Target, a dienelactone hydrolase from Burkholderiaceae: MEFSSRWIDIPAHDGGHFQGYLALPPGGTGPGLLVLQEIFGVNAHIRGVAEQYAAQGYVVLAPDLFWRTSPRLEIGYHGVERVRANELYDQMDKDLALADVSSAAAQLRTLPEIRGKVAAVGFCLGGWLTYAAAAAHVIDIGVSYYGGGIQDALHLADDIVAPMQFHFGEIDPHVPITIASQLRTAFEGRDAEVHTYPEADHGFNCWERETYHPASATLAHERALRFLDQHDLRSMGSAR

Starting binder, a nanobody: EVQLVESGGGLVQAGGSLRLSCVASGITLGLALMAWYRQPPGNERDWVATIIGDNTFYADSVKGRFTVSRDNAKNTLYLQMNSLEPEDTATYYCWDVLRGIWGQGTLVTVSS

Structure prediction before any mutation:
């Protein structure tokens, strides 16, 4: 399947502009999808995820959430670069990051290519931001991978009306697996799925890292596509 | 230490207007994710509006009638409510969403 991509400007809420990687589906139109980065930038993996979903018919925008530090910053996974990535994560103002996600969502909703709803898929930092964006009513559907910090904000679940799907690795040292049971309790009786993956570590979806776990990544991606299809396609074009 | 205090509620006729205020102390509202919720008598809390920086989002039931805004110089969040209907009767709360902090609420009663 053939897609096209480019970087676009996104007006920031406080003035200024930042960029996002836009991947368009072969037909040029479709439902909107945000792909929300990890602590390594909108790098080859995040752009690859955007392309995976564009190939499935989504108009995908991956906003550069590191732009306030340095536009289009990409950071490696090991050594001193990993230390730098952790420092950027520790210094990140979560209110600012979420405001930038909301600006990206607004920009995506205005694109002439959009048909239907806007979802988000996010990983690690982006997994947290997906959860927070759903609580803010910024997105219509959320898919969150190994979002650290969600366990400290379980109260946000009460504010979420969007369908949510969560993915956690059972050997993740950064995101305790007890978060899965906490989320199942918090979302009891609501439209949410919580999936756990034996033998999967933090970052199990990233095919460029040692933590990549092909079986878990494949299953999670299939579950994500099914979940998005279930909640998106039937309301396209006529929903508010 | 952080407090949110709502005011501006009261009794109003259908078709009327009210402006609610939420004054923050102990934090700077700035870019914070803030929301308005309402709880009708005997019912669950309903989302009304969200503001993140300058971006705003509204529940379908209030779109075009309500406007959320903030004045950072006064550290205050506002909800302008126009064309009020009896179904808008509720206690209105402001919420610092990420910090999990609610105001005490201000009652709005819309008479028919």

The site is mostly helical, including target D95, L96, L98, A99, S102, S103, A136, H155, L156 and D159, with H13, H137 and V138 in loops. Numbering runs sequentially along each chain, without an antibody scheme. All structures and binding outcomes here are computed, not measured.

## Trial 1

Should L31Q/D54N be considered a gain-of-binding variant?

Prediction: Yes, it gains binding and becomes the working design. In CDR1, Q31 keeps leucine's contact with target H13 but loses target L96. In CDR2, D54 only grazes H13, whereas N54 packs against it and hydrogen-bonds to its backbone. Neither change can be credited separately.

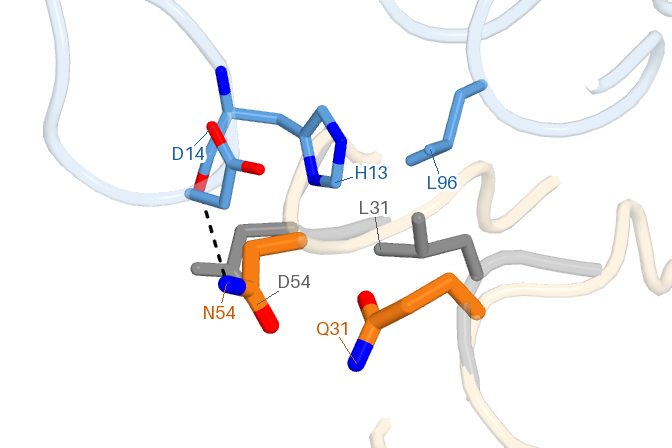
L31Q/D54N, with old side chains gray, new ones orange, and target H13, D14 and L96 blue. Each close-up shows one of several predicted models, with close polar atoms joined by dashes; the discussion ignores those that don't recur across predictions.

## Trial 2

Does Q31Y strengthen binding to the target?

Prediction: Yes, it strengthens binding and is kept. Glutamine rests only on target H13, while tyrosine also covers D93, D95 and L96 and hydrogen-bonds to D93. Its broad ring probably suits this patch.

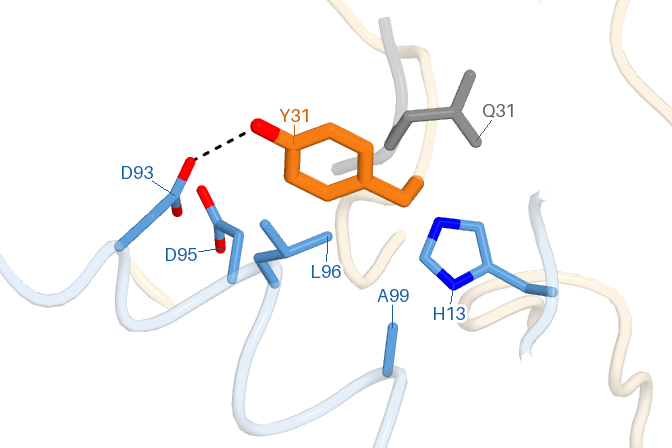
Q31Y beside target H13, D93, D95 and L96.

## Trial 3

Where does binder L98V land relative to the working design?

Prediction: Far below it. This CDR3 leucine touches target L98, W128 and L156. Valine retains only W128, adding a backbone hydrogen bond to target H155 as the pose shifts. It seems too short to span the hydrophobic patch.

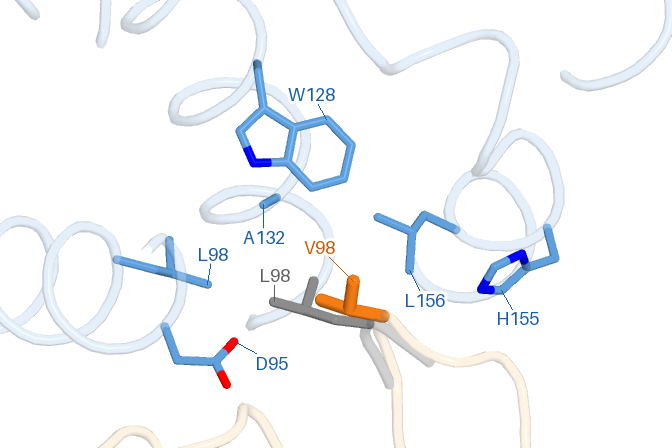
Binder L98V near target L98, W128, H155 and L156.

## Trial 4

Is I52A a gain-of-binding variant?

Prediction: No, binding is about neutral, and I52 stays. Alanine gives up most of this CDR2 residue's packing against target L98, A99 and S102. Contacts gained elsewhere, including a hydrogen bond from the binder's L33 backbone to target D95, may compensate.

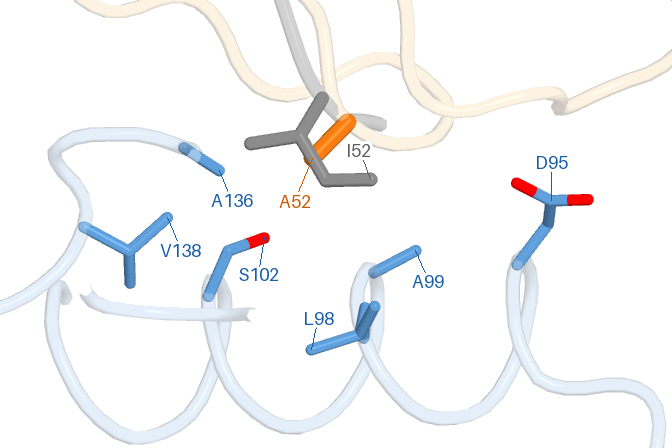
I52A facing target L98, A99 and S102.

## Trial 5

Does Y31R strengthen binding?

Prediction: No, binding gets much weaker. Arginine keeps target H13 and L96 but loses D93 and D95. Despite its positive charge, it forms a salt bridge with neither aspartate.

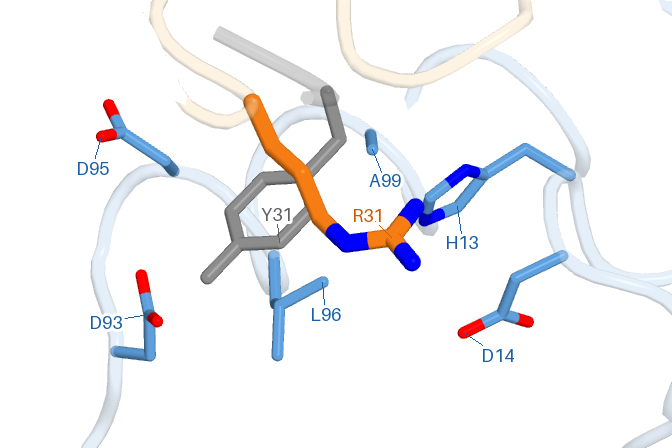
Y31R among target H13, D93, D95 and L96.

## Trial 6

Where does Y31L land relative to the working design?

Prediction: Far below it, so Y31 stays. Of tyrosine's target partners, leucine retains only H13. Hydrophobicity alone apparently cannot replace the ring and its hydroxyl.

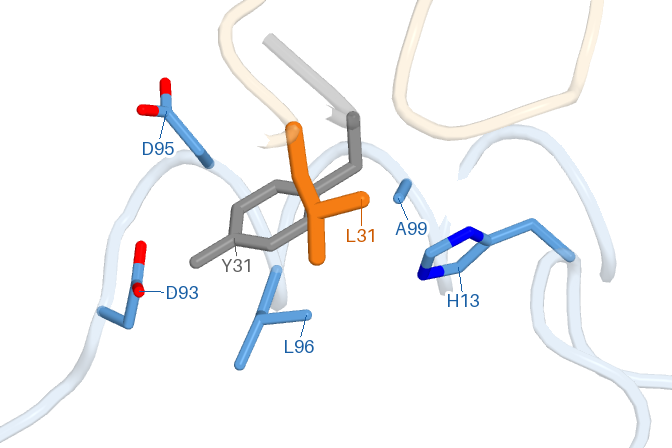
Y31L with target H13, D93, D95 and L96.

## Trial 7

Should I52P count as a gain-of-binding variant?

Prediction: Yes, it gains binding and is carried forward. Proline keeps target S102 but releases L98 and A99. The binder's L33 backbone gains a hydrogen bond to target D95, and binder T50 gains one to the target's A136 backbone, while binder Y31 loses its bond to D93. Alanine also sheds packing here without a gain, so proline's rigidity may help by shaping CDR2.

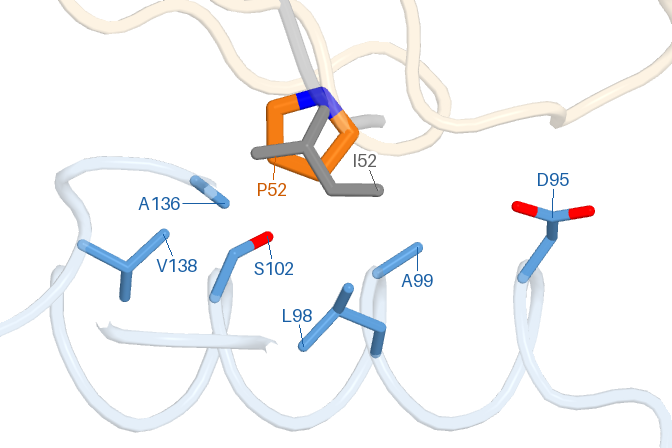
I52P beside target L98, A99 and S102.

## Trial 8

Does L33W strengthen binding?

Prediction: No, binding gets far weaker. In CDR1, leucine lies against target A136, and tryptophan adds target L98, A132, A135 and L156. However, binder T50 loses its hydrogen bond to A136. The extra contacts may reflect crowding more than fit.

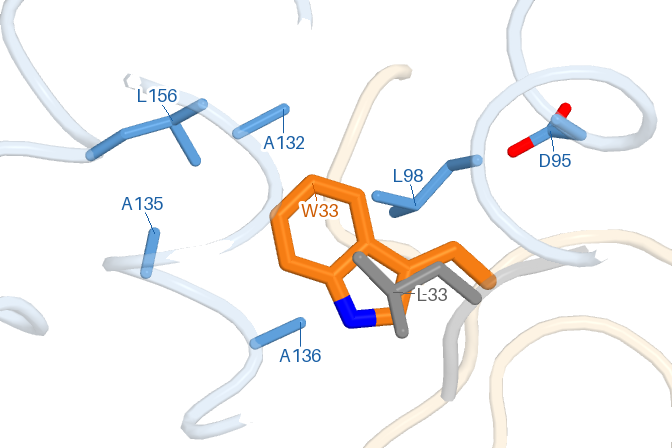
L33W among target L98, A132, A135, A136 and L156.

## Trial 9

Where does V97Q/G100Q land against the working design?

Prediction: Far below it. Beforehand, the backbone of CDR3 residue V97 hydrogen-bonds to target H155, which binder G100 only brushes. The variant cannot be placed reliably, so contacts cannot explain the loss or single out either change.

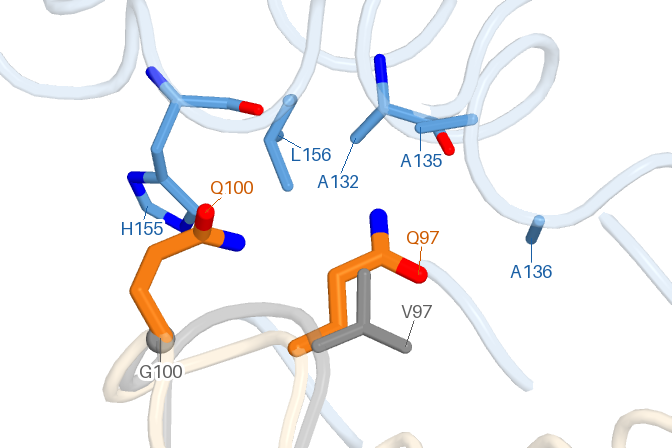
V97Q/G100Q overlaid on the earlier pose, near target H155 and L156.

## Trial 10

Is N54D/N55E a gain-of-binding variant?

Prediction: No, it loses binding heavily. Binder D54 still touches target H13 but lacks asparagine's hydrogen bonds to it. Its CDR2 neighbour E55 trades hydrogen bonds with target S102, S103 and the A99 backbone for a salt bridge to target R240. That bridge apparently cannot offset the combined losses.

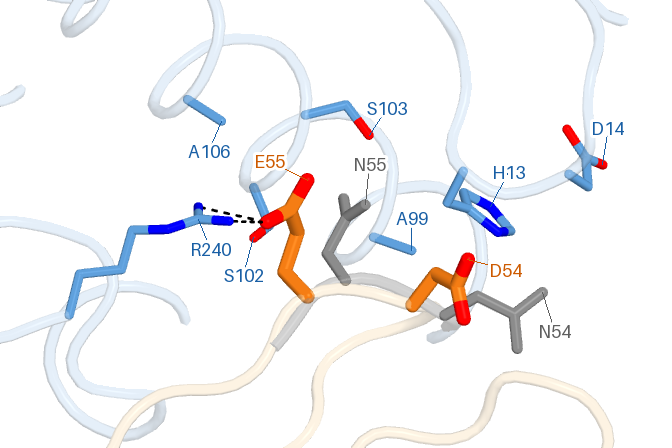
N54D/N55E with target H13, A99, S102, S103 and R240.

## Trial 11

Does N55A strengthen binding?

Prediction: No, binding weakens sharply. Alanine's methyl group cannot make asparagine's hydrogen bonds to target A99, S102 and S103, and it scarcely reaches H13. This single change suggests that the network is an important anchor.

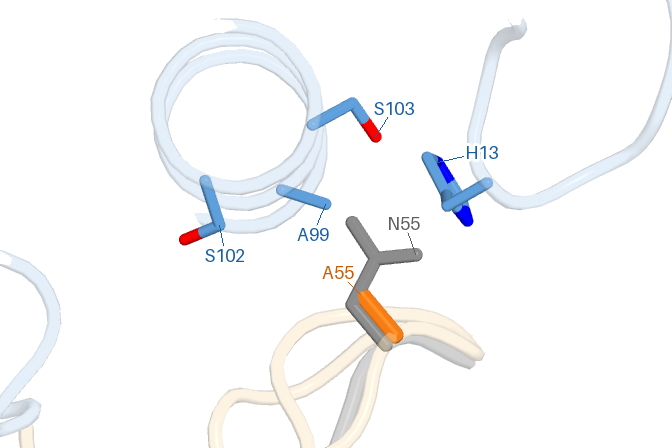
N55A facing target H13, A99, S102 and S103.

## Trial 12

Where does N54Q land relative to the working design?

Prediction: On par, and N54 stays. Glutamine loses the hydrogen bond to the backbone of target H13, but still packs against H13 and bonds to it through its own backbone. The lost bond seems dispensable.

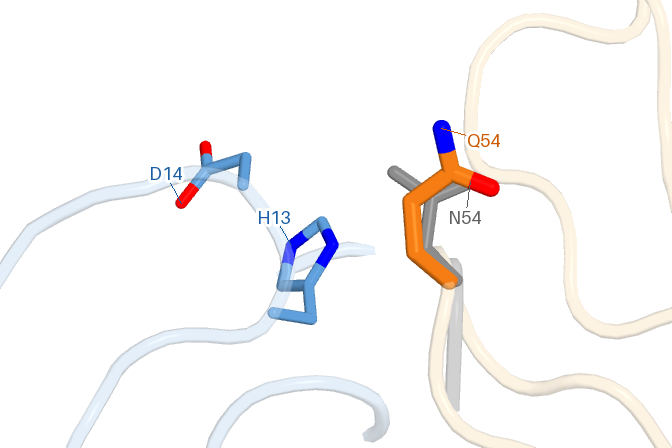
N54Q beside target H13 and D14.

## Trial 13

Should P52R be considered a gain-of-binding variant?

Prediction: No, the loss is large. Proline sits against target S102, whereas arginine yields no dependable pose from which to read contacts. A long, charged side chain may not fit where isoleucine, alanine and proline do.

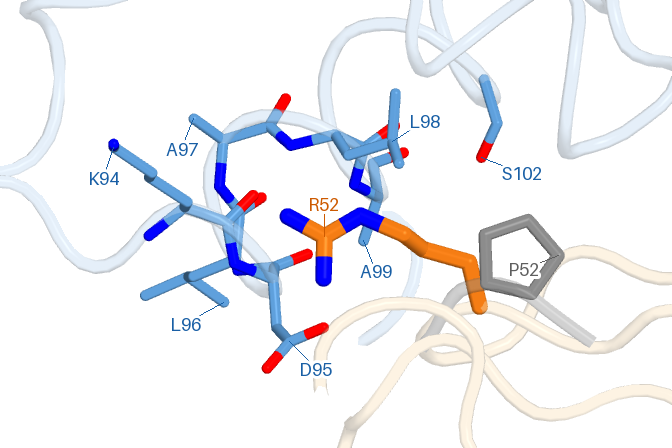
P52R overlaid on the earlier pose, near target L98, A99 and S102.

## Trial 14

Does binder L98G strengthen binding?

Prediction: No, binding gets much weaker. Leucine here contacts target K94, D95, L98 and W128. With glycine, the nanobody docks differently, and the residue merely skims target A136, H137 and V138. As with valine, the result suggests that leucine holds CDR3 in place.

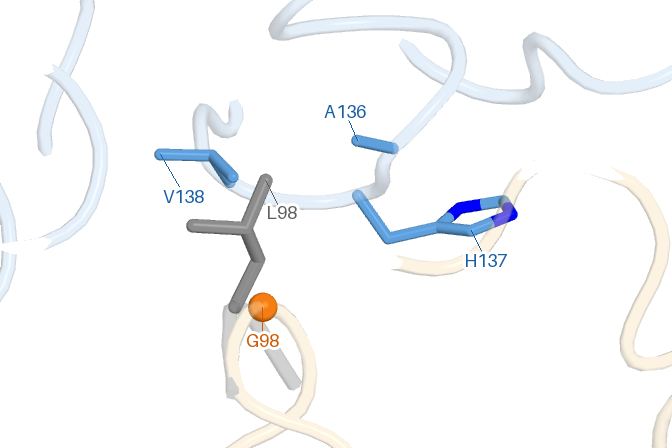
Binder L98G near target A136, H137 and V138, with the old binder overlaid on the new pose.

## Trial 15

Where does W95H land against the working design?

Prediction: Above it, and the change is kept. In CDR3, histidine preserves tryptophan's hydrogen bond to target D159 but drops its packing against H155 and D159. Binder V97 now packs against D159, and the backbone bond to H155 passes from V97 to binder L98. The smaller ring may let the loop settle better.

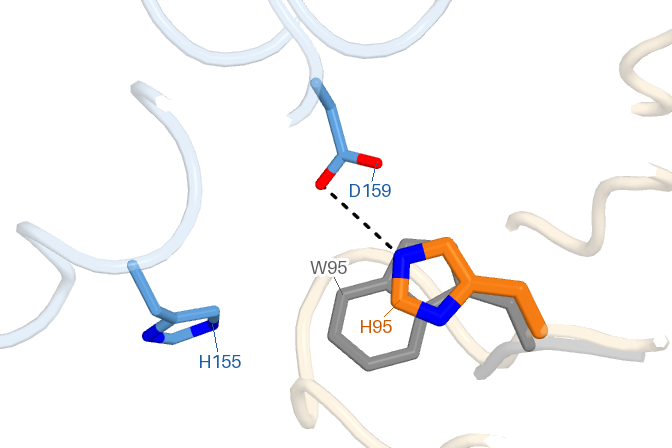
W95H beside target H155 and D159.

## Trial 16

Is A32L/T50E a gain-of-binding variant?

Prediction: No, it loses binding badly. Binder A32 in CDR1 hardly meets target D95, while T50 in CDR2 packs against target A136 and hydrogen-bonds to its backbone. Glutamate may disrupt that bond, but the variant's placement is uncertain and neither change is isolated.

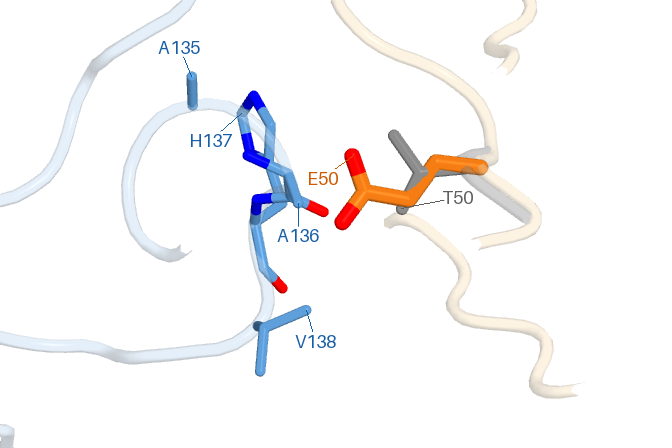
T50E overlaid on the earlier pose, near target A135, A136, H137 and V138.

## Trial 17

Does N55D strengthen binding?

Prediction: No, binding gets weaker. Aspartate keeps the contact with target H13 and the hydrogen bond to S103, but loses those to A99 and S102. It matches asparagine's shape, so the missing amide donor or the added charge is the likely cause.

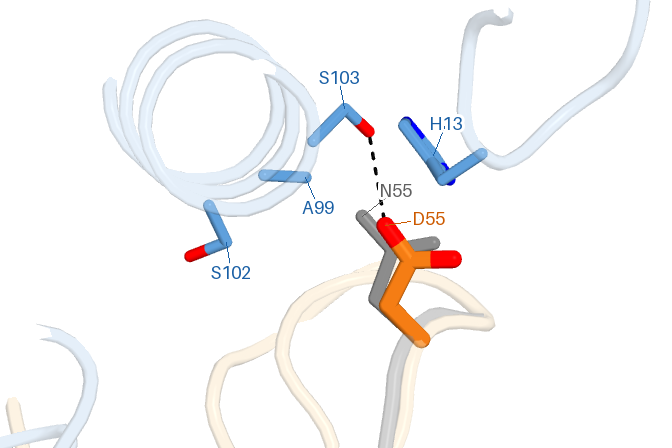
N55D with target H13, A99, S102 and S103.

## The final design

The best design carries L31Y/I52P/D54N/W95H and is predicted to bind far better than the start, with a confidently modelled interface.

Its sequence: EVQLVESGGGLVQAGGSLRLSCVASGITLGYALMAWYRQPPGNERDWVATIPGNNTFYADSVKGRFTVSRDNAKNTLYLQMNSLEPEDTATYYCHDVLRGIWGQGTLVTVSS

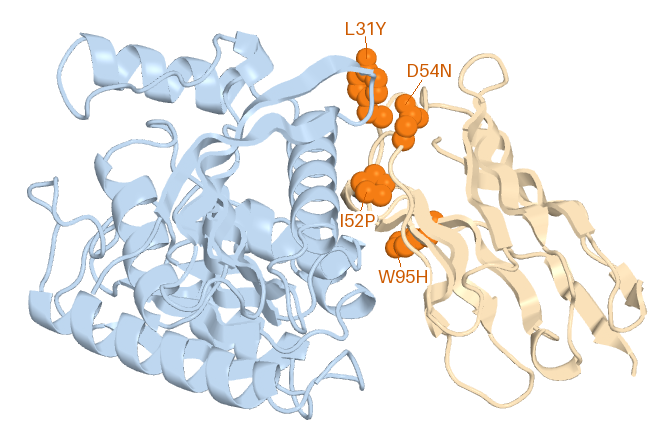
The final complex, with the target pale blue, the binder pale orange and the changed side chains as orange spheres.

## What does this target want from a binder?

The predictions favor tyrosine at binder position 31, over target H13 and L96, and leucine at 98, against target L98, W128 and L156. In CDR2, they favor proline at 52 and asparagine at 55, which bonds to target A99, S102 and S103. Either asparagine or glutamine serves at 54. At 95, histidine is preferred to tryptophan opposite target D159.

Binder L33 and T50 cover target A136. Binder Y37, W47, F57 and R99 also make contacts, the last a salt bridge to target D95, but their importance is untested.

The predictions disfavor shortening binder L98, removing the N55 amide, putting tryptophan at 33 or placing arginine at 31 or 52, as well as the pairs V97Q/G100Q and A32L/T50E.